# Self-Test: A Helical Binder on a Staphylococcal DUF1722 Protein

The target is a DUF1722 domain-containing protein from Staphylococcus; the sequence shown may be one domain of it.

Target sequence: MKEITKIQKYWHYQKYNVMMRDYRDYLHIKTIIKHGATYEELIQAIDTILQKPIGHKAFINTFQHLWGYFKKEATIEEKEHYLQIMDLLESQSTHYTSYIHFIQQLIQKYNNQYLYQSAIMDIS

Starting binder sequence: QISAEELARALFRLILDNDGKVPSEETKDRHERLVRQLSAIDPEYPESIWLAKQAMEAAEKQQ

Computed backbone of the complex, before any changes:
């Protein structure tokens, strides 16, 4: 596999893991890729970022972004569940894994091939 | 003459620049041209092309 294809595949895999740490780190990784980072440099930069805990604001932003892929086709019950999770997050709930499981269920139900290749699917 | 690697990098850069945005018609047109050019030159980039197509389709749905 060509190096640029490895970079593209790995970034697609990890980008939401990076985004939920800190949105500035998400922007930083995009910048180093555009400026010619190697596959090894990408792995090292992402490994460093993923040592950080999930940031609460960053998680809310990431969760809203992921919901955006489903909001037009989601059922009323799924929209109500999303709003309930948003209320819990705004009340400082940190049950991030259960909220990610909700997104995983949407990815599976709606067969979102773009998100099937994401590390989001591997969170247990 | 543009190499397959240069086309693959241009296609990926387009996707990176548009990530998180609703694509303009100009962005969609450029994406389609790069996909056609890369597909015609080198079959060794099928995964890069597939990833770029999925990213554009997903971006169009985020309205």
């Amino acid at each position: 596999m060509k190096e640029i294809t490895k970079i593209q595949k790995y970034w697609h895999y990890q980008k939401y893991n990076v985004m939920m740490r800190d949105y500035r780190d998400y922007l930083h990784i995009k910048t180093i890729i555009k400026h010619g980072a190697t596959y090894e440099e990408l792995i090292q930069a992402i490994d460093t970022i993923l040592q950080k805990p999930i940031g609460h604001k960053a998680f809310i932003n990431t969760f809203q972004h992921l919901w955006g892929y489903f909001k037009k086709e989601a059922t009323i019950e799924e929209k109500e569940h999303y709003l309930q999770i948003m209320d819990l997050l705004e009340s400082q709930s940190t049950h991030y894994t259960s909220y990610i499981h909700f997104i995983q269920q949407l990815i599976q139900k709606y067969n979102n091939q773009y998100l099937y290749q994401s590390a989001i699917m591997d969170i247990s | 003459q543009i190499s397959a690697e240069e086309l693959a990098r241009a296609l990926f850069r387009l996707i990176l620049d548009n990530d998180g945005k609703v694509p303009s018609e100009e962005t969609k047109d450029r994406h389609e041209r790069l996909v056609r050019q890369l597909s015609a030159i080198d079959p060794e980039y099928p995964e890069s092309i597939w990833l770029a197509k999925q990213a554009m389709e997903a971006a169009e749905k985020q309205q």

Everything said here about structure and binding comes from computed structure predictions, not from measurements.

## The first helix and the third

Round 1. The starting binder is the baseline. Two mutations are made together: R13→Y in helix 1 and Q54→V in helix 3. In the baseline, the binder's R13 lies against the target's K34, and its Q54 rests on the target's Y114. Is the R13→Y, Q54→V variant going to bind the target worse?

Prediction: No, better. The variant becomes the baseline. Y13 still lies along the target's K34, and its side chain also hydrogen-bonds to the backbone of I33. V54 keeps the contact with Y114. A likely reason is that tyrosine removes a positive charge from beside the target's lysine, though the round can't separate this from the effect of V54.

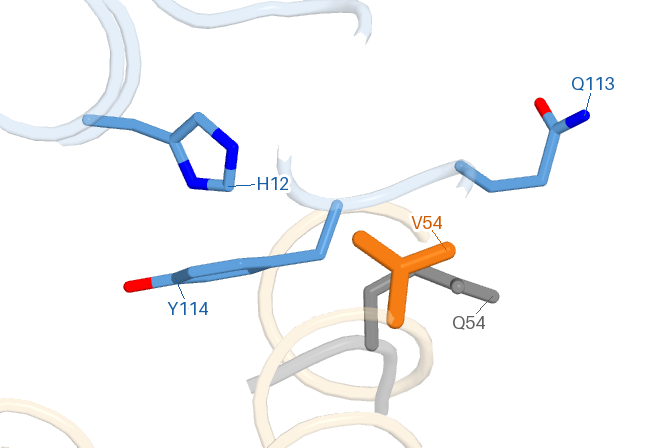
Close-up of Q54→V beside target residues H12, Q113 and Y114, with the old side chain in gray, the new one in orange and the target's residues in blue. Throughout, dashed lines are the polar contacts of just the one model drawn; only those that persist from model to model count as bonds in the text.

Round 2. The mutations are L16→E in helix 1 and A58→F in helix 3. The binder's L16 sits among the target's W11, K30, I33 and K34, while A58 touches Y69 and Y114. After L16→E and A58→F, does the binder bind the target more or less avidly?

Prediction: Less avidly, it seems, so the baseline stays. E16 forms a salt bridge with the target's K15 and a hydrogen bond with W11, but it no longer reaches I33 or K34. F58 spreads over more of the target, adding N112 and Q113. Perhaps a charged side chain is a poor trade for leucine beside the nonpolar I33, but either mutation could carry the cost.

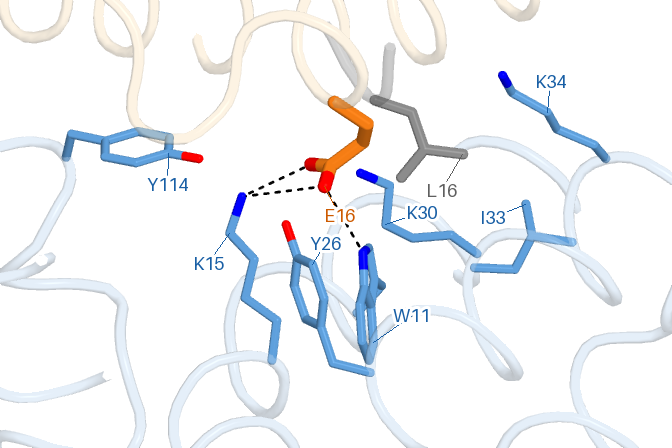
Close-up of L16→E, with target residues W11, K15, Y26, K30, I33, K34 and Y114 drawn.

## The loop after helix 1, and the middle of helix 3

Round 3. Three mutations arrive together: D19→E and V22→A in the loop, and A52→S in helix 3. The binder's D19 forms a salt bridge with the target's K15 and a hydrogen bond with Y26. V22 has no lasting contact, and A52 only grazes Q8. Can you tell me whether D19→E, V22→A and A52→S together improve or worsen binding to the target?

Prediction: They worsen it, by a wide margin, and the baseline is unchanged. The model finds no trustworthy placement for this variant, so there are no new contacts to read. The old contacts don't explain the failure either, and no single mutation can be blamed.

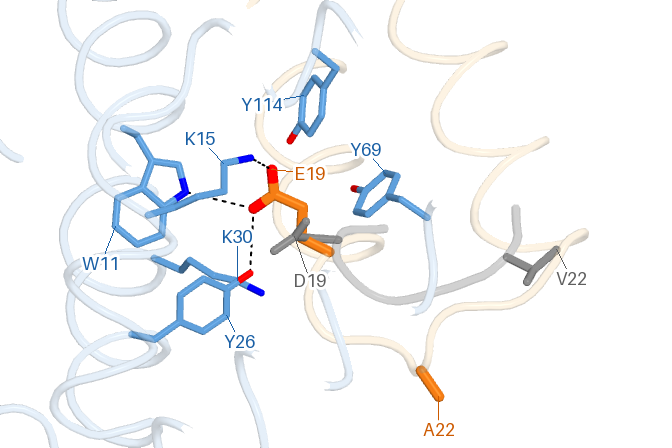
Close-up of D19→E and V22→A, with target residues W11, K15, Y26, K30, Y69 and Y114 drawn.

Round 4. Helix 3 takes both mutations, L51→M and A59→I. The binder's L51 nestles against the target's Q8, K9 and H12; A59 has no steady contact. Is the L51→M, A59→I variant going to bind the target worse?

Prediction: Yes, worse, and the baseline holds. M51 keeps K9 and H12 but loses Q8, and nearby the binder's S48 loses its backbone hydrogen bond to Q8. I59 still touches nothing steadily. The weaker hold around Q8 may account for the result, but the two mutations aren't separated.

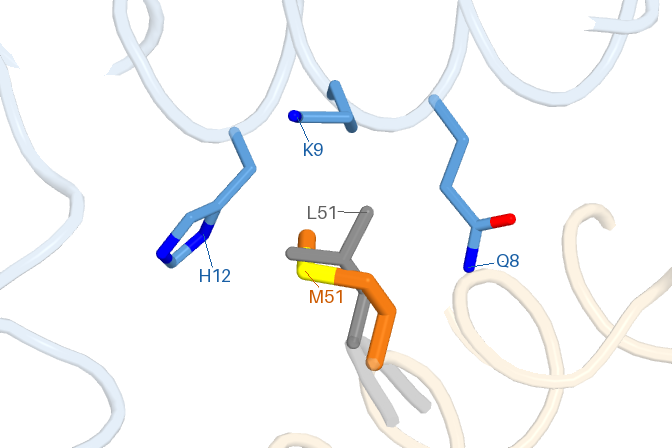
Close-up of L51→M, with target residues Q8, K9 and H12 drawn.

Round 5. Two neighbors in helix 3 change: V54→W and A55→V. In the baseline both binder residues rest against the target's Y114. After V54→W and A55→V, does the binder bind the target more or less avidly?

Prediction: Much less avidly, it seems; the baseline stays in place. Neither W54 nor V55 keeps a steady contact with the target. Elsewhere, the binder's E44 loses its salt bridge with the target's K2, and S48 loses its hydrogen bonds to T5 and Q8. Both new side chains are larger, so the likely reason is that the added bulk doesn't fit here, though the share of each is unknown.

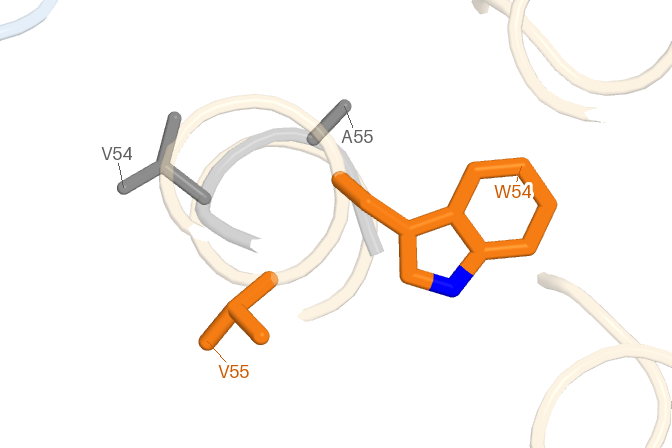
Close-up of V54→W and A55→V, with the old binder laid onto the new pose and no target residue close enough to be drawn.

## Helix 1 and its two ends

Round 6. Helix 1 takes A8→V and L16→P. The binder's A8 makes only slight contact with the target's I4, while L16 is surrounded by W11, K30, I33 and K34. Can you tell me whether A8→V with L16→P improves or worsens binding to the target?

Prediction: It worsens it greatly, and the baseline remains. No dependable placement emerges, so new contacts can't be described. Proline generally disrupts a helix when placed within it, which makes P16 a reasonable suspect, but V8 came along and isn't cleared.

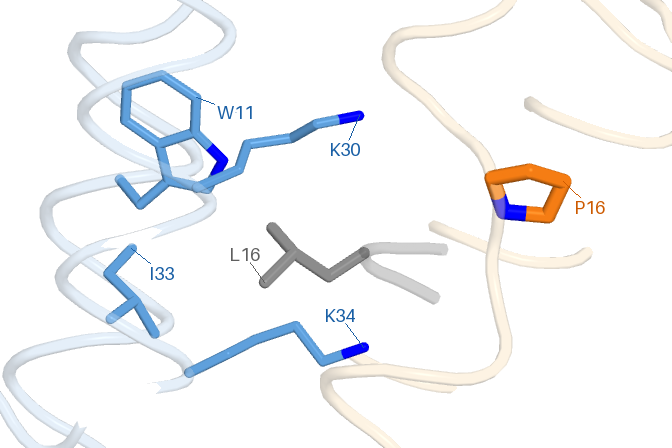
Close-up of L16→P, with the variant laid onto the earlier design's pose and target residues W11, K30, I33 and K34 drawn.

Round 7. The mutations are I2→P near the start of the binder, D19→E in the loop after helix 1, and Q63→P at the very end. I2 has no steady contact. D19 pairs with the target's K15 and hydrogen-bonds to Y26, and Q63 lies against K72. Is the I2→P, D19→E, Q63→P variant going to bind the target worse?

Prediction: No, better, and it becomes the baseline. E19 now forms salt bridges with both K15 and K30 of the target, and hydrogen bonds with W11 and Y26. P2 touches nothing steadily, and P63 only brushes G68, K71 and K72. The longer acidic side chain meeting two lysines is a plausible reason. Still, D19→E also appears in the failed mixture of round 3, so its benefit isn't proven by itself.

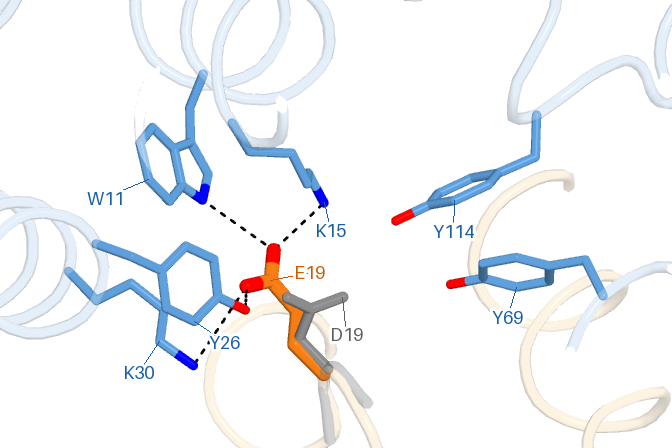
Close-up of D19→E, with target residues W11, K15, Y26, K30, Y69 and Y114 drawn.

Round 8. Helix 1 takes A8→P and F12→W. The binder's A8 barely reaches the target's I4, whereas F12 sits among I4, I7, Q8 and I33. After A8→P and F12→W, does the binder bind the target more or less avidly?

Prediction: Far less avidly, it seems, so the baseline is kept. Again the model offers no reliable placement. A proline within helix 1 is a likely source of trouble, but the larger W12 could contribute as well.

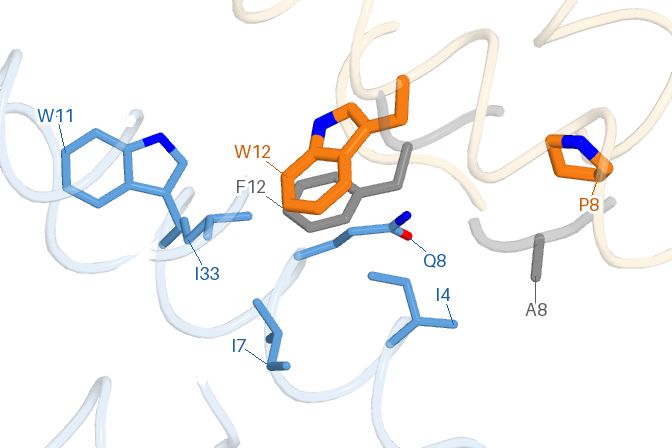
Close-up of F12→W and A8→P, with target residues I4, I7, Q8, W11 and I33 drawn.

## The acidic loop and L51

Round 9. Three mutations are combined: Y13→N, E19→D and L51→R. The binder's Y13 touches the target's K34 and the backbone of I33. E19 engages W11, K15, Y26 and K30, and L51 covers Q8, K9 and H12. Can you tell me whether Y13→N, E19→D and L51→R improve or worsen binding to the target?

Prediction: They worsen it, and heavily; the baseline stands. The whole binder shifts on the target. N13 hardly meets K34, D19 keeps K15 and Y26 but loses W11 and K30, and R51 has no steady contact. One likely factor is that R51 brings a positive charge toward the target's K9, but three mutations share the result.

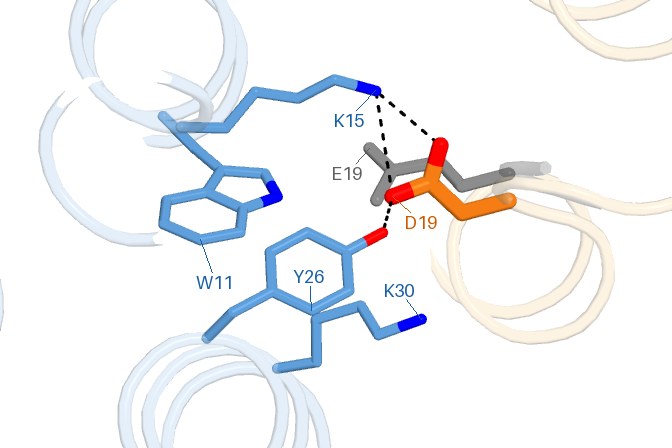
Close-up of E19→D, with target residues W11, K15, Y26 and K30 drawn.

Round 10. All three mutations fall in loops: E19→S, G20→N and Y45→I. The binder's E19 holds the target's K15 and K30 by salt bridges and also reaches W11 and Y26. G20 just grazes H65, and Y45 lies on K2. Is the E19→S, G20→N, Y45→I variant going to bind the target worse?

Prediction: Yes, much worse, leaving the baseline as it was. S19 hydrogen-bonds to Y26 and K30, and N20 gains hydrogen bonds to Y23 and Y26, while I45 scarcely meets K2. The new hydrogen bonds don't appear to make up for the lost negative charge beside two lysines, although Y45→I may also hurt.

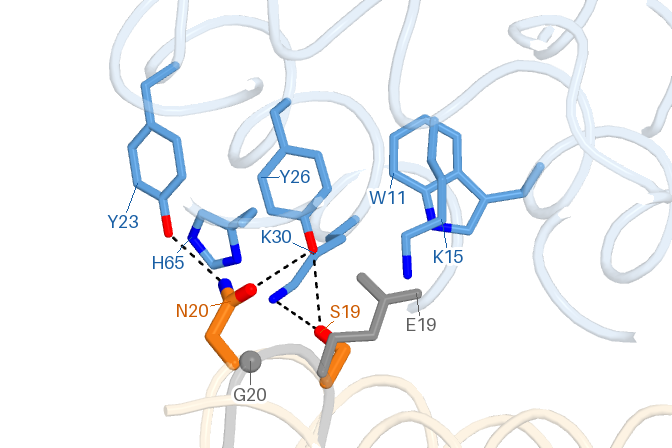
Close-up of E19→S and G20→N, with target residues W11, K15, Y23, Y26, K30 and H65 drawn.

## F12, S48 and the far end

Round 11. The mutations are F12→W in helix 1 and K61→N near the end of helix 3. The binder's F12 rests among the target's I4, I7, Q8 and I33; K61 only skims K72. After F12→W and K61→N, does the binder bind the target more or less avidly?

Prediction: Far less avidly, it seems, and the baseline is retained. W12 touches I4, Q8, W11 and I33, but not I7, and N61 just skims G68. The binder's Y13 and E19 each lose a hydrogen bond. Tryptophan may simply be too large for the space phenylalanine fills, though K61→N is not ruled out.

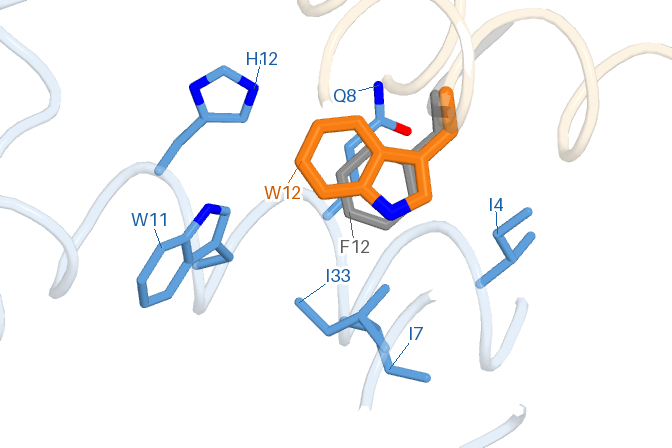
Close-up of F12→W, with target residues I4, I7, Q8, W11, H12 and I33 drawn.

Round 12. The mutations are S48→I in helix 3 and Q62→S in the end loop. The binder's S48 hydrogen-bonds to the target's T5 and Q8, and Q62 leans on Y69. Can you tell me whether S48→I with Q62→S improves or worsens binding to the target?

Prediction: It worsens it, so the baseline doesn't move. I48 touches I4, T5 and Q8 but gives up the hydrogen bonds, while S62 remains against Y69. The binder's K61 even gains a salt bridge with the target's E73. A likely reason is that nonpolar isoleucine can't replace serine's polar contacts, but the part played by S62 is unknown.

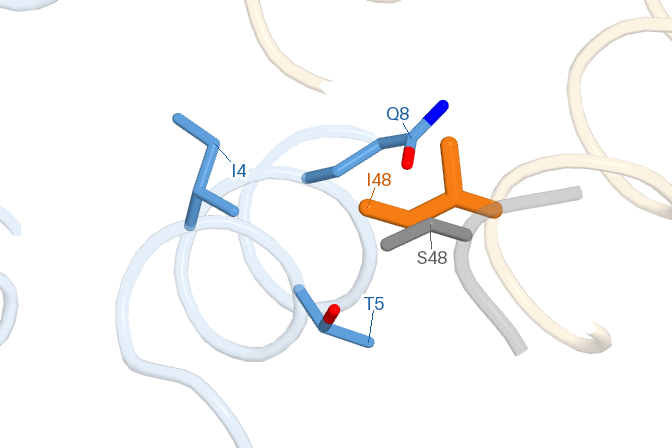
Close-up of S48→I, with target residues I4, T5 and Q8 drawn.

## Charge on helix 1, contacts on helix 3

Round 13. The mutations are D17→N in helix 1 and A55→I in helix 3. The binder's D17 forms a salt bridge with the target's K34, and A55 rests on Y114. Is the D17→N, A55→I variant going to bind the target worse?

Prediction: Yes, far worse, and the baseline survives. N17 still hydrogen-bonds to K34, and I55 still rests on Y114, so the contact list changes little. Losing the negative charge opposite a lysine is a sensible partial reason, but the contacts alone don't account for so large a drop.

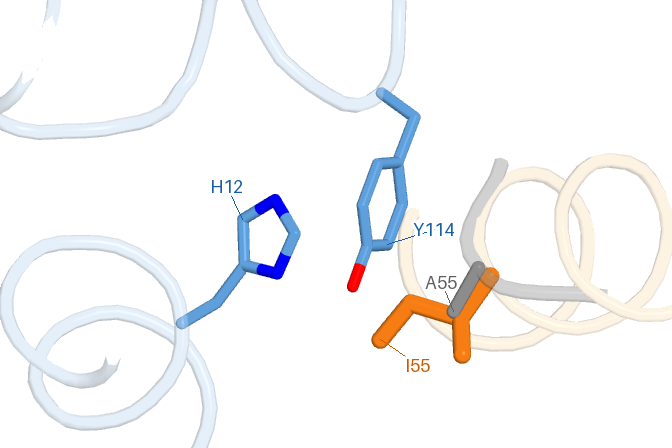
Close-up of A55→I, with target residues H12 and Y114 drawn.

Round 14. Three mutations come together: E19→D, L51→K and P63→K. The binder's E19 pairs with the target's K15 and K30, L51 covers Q8, K9 and H12, and P63 lightly touches G68, K71 and K72. After E19→D, L51→K and P63→K, does the binder bind the target more or less avidly?

Prediction: Much less avidly, it seems; the baseline is unaltered. D19 keeps K15 and Y26 but not K30 or W11. Neither K51 nor K63 holds a steady contact, and S48 loses its hydrogen bonds. The likely reason is charge: both new lysines sit where the old residues met lysines of the target.

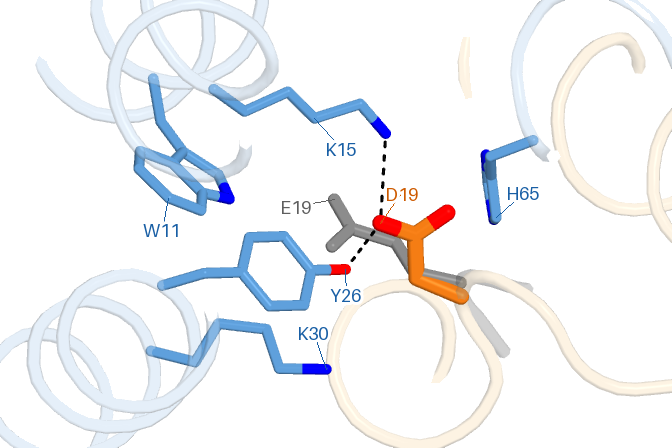
Close-up of E19→D, with target residues W11, K15, Y26, K30 and H65 drawn.

Round 15. The mutations are Y13→F in helix 1 and V54→E in helix 3. The binder's Y13 touches the target's K34 and hydrogen-bonds to the backbone of I33, while V54 rests on Y114. Can you tell me whether Y13→F with V54→E improves or worsens binding to the target?

Prediction: It worsens it, and the baseline continues. F13 lies against I33 and K34 without the hydrogen bond, and E54 still meets Y114. Glutamate may suit the aromatic Y114 less well than nonpolar valine does, but the round doesn't isolate it.

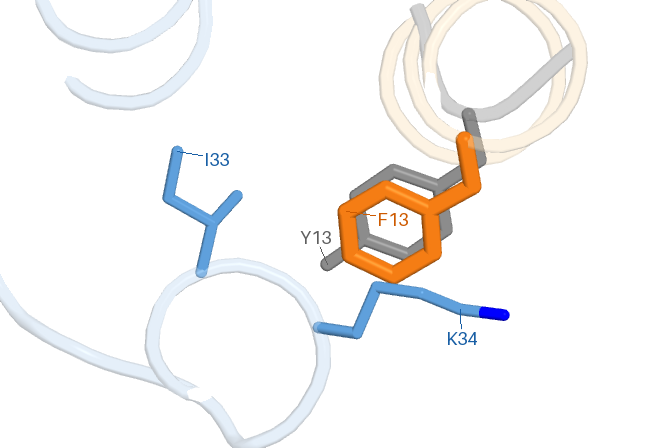
Close-up of Y13→F, with target residues I33 and K34 drawn.

## L51, F12 and the end loop

Round 16. The mutations are L51→Q in helix 3 and Q62→I in the end loop. The binder's L51 contacts the target's Q8, K9 and H12; Q62 contacts Y69. Is the L51→Q, Q62→I variant going to bind the target worse?

Prediction: Yes, worse, so the baseline is not replaced. Q51 keeps only Q8, and I62 stays on Y69. S48 loses its backbone hydrogen bond to Q8. Swapping nonpolar leucine for polar glutamine probably costs contact here, though I62 isn't tested separately.

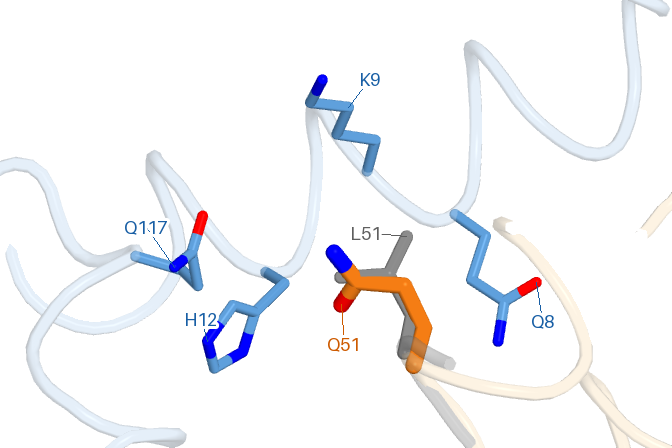
Close-up of L51→Q, with target residues Q8, K9, H12 and Q117 drawn.

Round 17. The mutations are F12→Y in helix 1 and Y45→W in the loop before helix 3. The binder's F12 sits against the target's I4, I7, Q8 and I33, and Y45 against K2. After F12→Y and Y45→W, does the binder bind the target more or less avidly?

Prediction: Far less avidly, it seems, and the baseline persists. Y12 loses I7, while W45 keeps K2 and adds I4. S48 again loses its hydrogen bonds. Tyrosine's polar hydroxyl may be unwelcome among the target's isoleucines, but W45 could also be at fault.

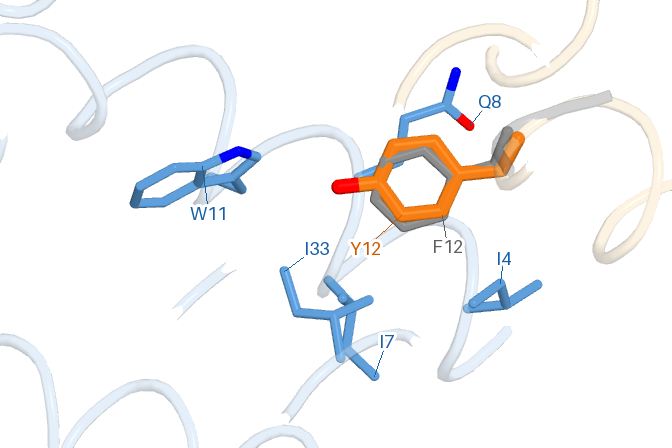
Close-up of F12→Y, with target residues I4, I7, Q8, W11 and I33 drawn.

Round 18. The mutations are R9→K in helix 1 and Q62→L in the end loop. The binder's R9 lies on the target's I4, and Q62 on Y69. Can you tell me whether R9→K with Q62→L improves or worsens binding to the target?

Prediction: It improves it, by a wide margin, and the variant becomes the baseline. K9 of the binder keeps the contact with I4. L62 covers G68 and Y69, and its backbone hydrogen-bonds to K72; next to it, P63 now rests on K71. Y13 loses its hydrogen bond, evidently without spoiling the result. Leucine's nonpolar side chain probably suits this patch, but the credit is shared with R9→K.

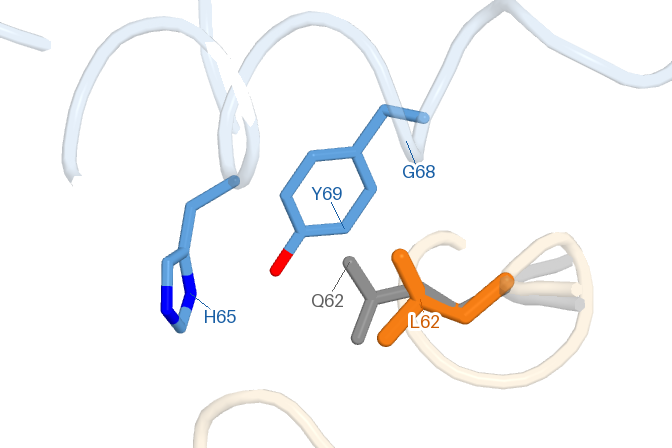
Close-up of Q62→L, with target residues H65, G68 and Y69 drawn.

## The overall best design

The variant from round 18 is the overall best, and it is predicted to bind far better than the starting binder. It carries I2→P, R9→K, R13→Y, D19→E, Q54→V, Q62→L and Q63→P.

Final binder sequence: QPSAEELAKALFYLILDNEGKVPSEETKDRHERLVRQLSAIDPEYPESIWLAKVAMEAAEKLP

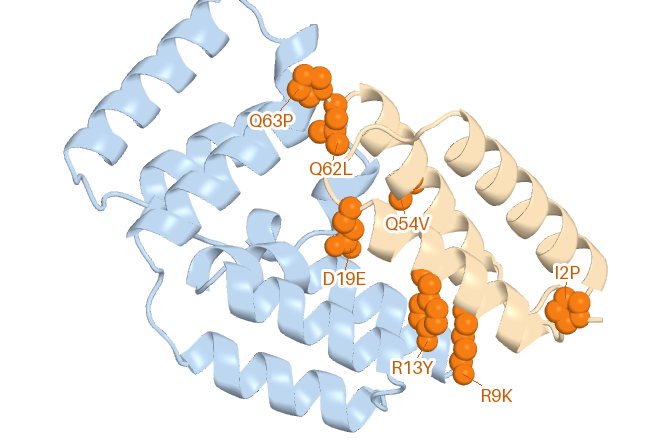
The whole final complex, with the target in pale blue, the binder in pale orange and the side chains that differ from the start shown as orange spheres.

## What this target wants from a binder

The predictions favor a nonpolar core on helix 1. F12 meets the target's I4, I7, Q8, W11 and I33, and L16 meets W11, K30 and I33. Tryptophan and tyrosine at 12, and glutamate and proline at 16, appear only in losing variants, always with partners.

Around that core, they favor negative charge facing the target's lysines: D17 toward K34, E19 toward K15 and K30, E44 toward K2 and E47 toward K9. E44 and E47 were never mutated, so their value is inferred from contacts alone. Glutamate at 19 appears in the best design but also in one failed mixture.

On helix 3, they favor leucine at 51, since methionine, glutamine, arginine and lysine all sit in losing variants. They also favor serine at 48, for its hydrogen bonds to T5 and Q8, and small or modest nonpolar residues at 54, 55 and 58, near Y114. In the end loop, leucine at 62 looks promising, though isoleucine there lost alongside L51→Q.

What to avoid, on these predictions, is proline within helix 1, added positive charge near the target's lysines, and extra bulk against Y114. Because every round combined mutations, each of these lessons is a lead to test singly, not a settled rule.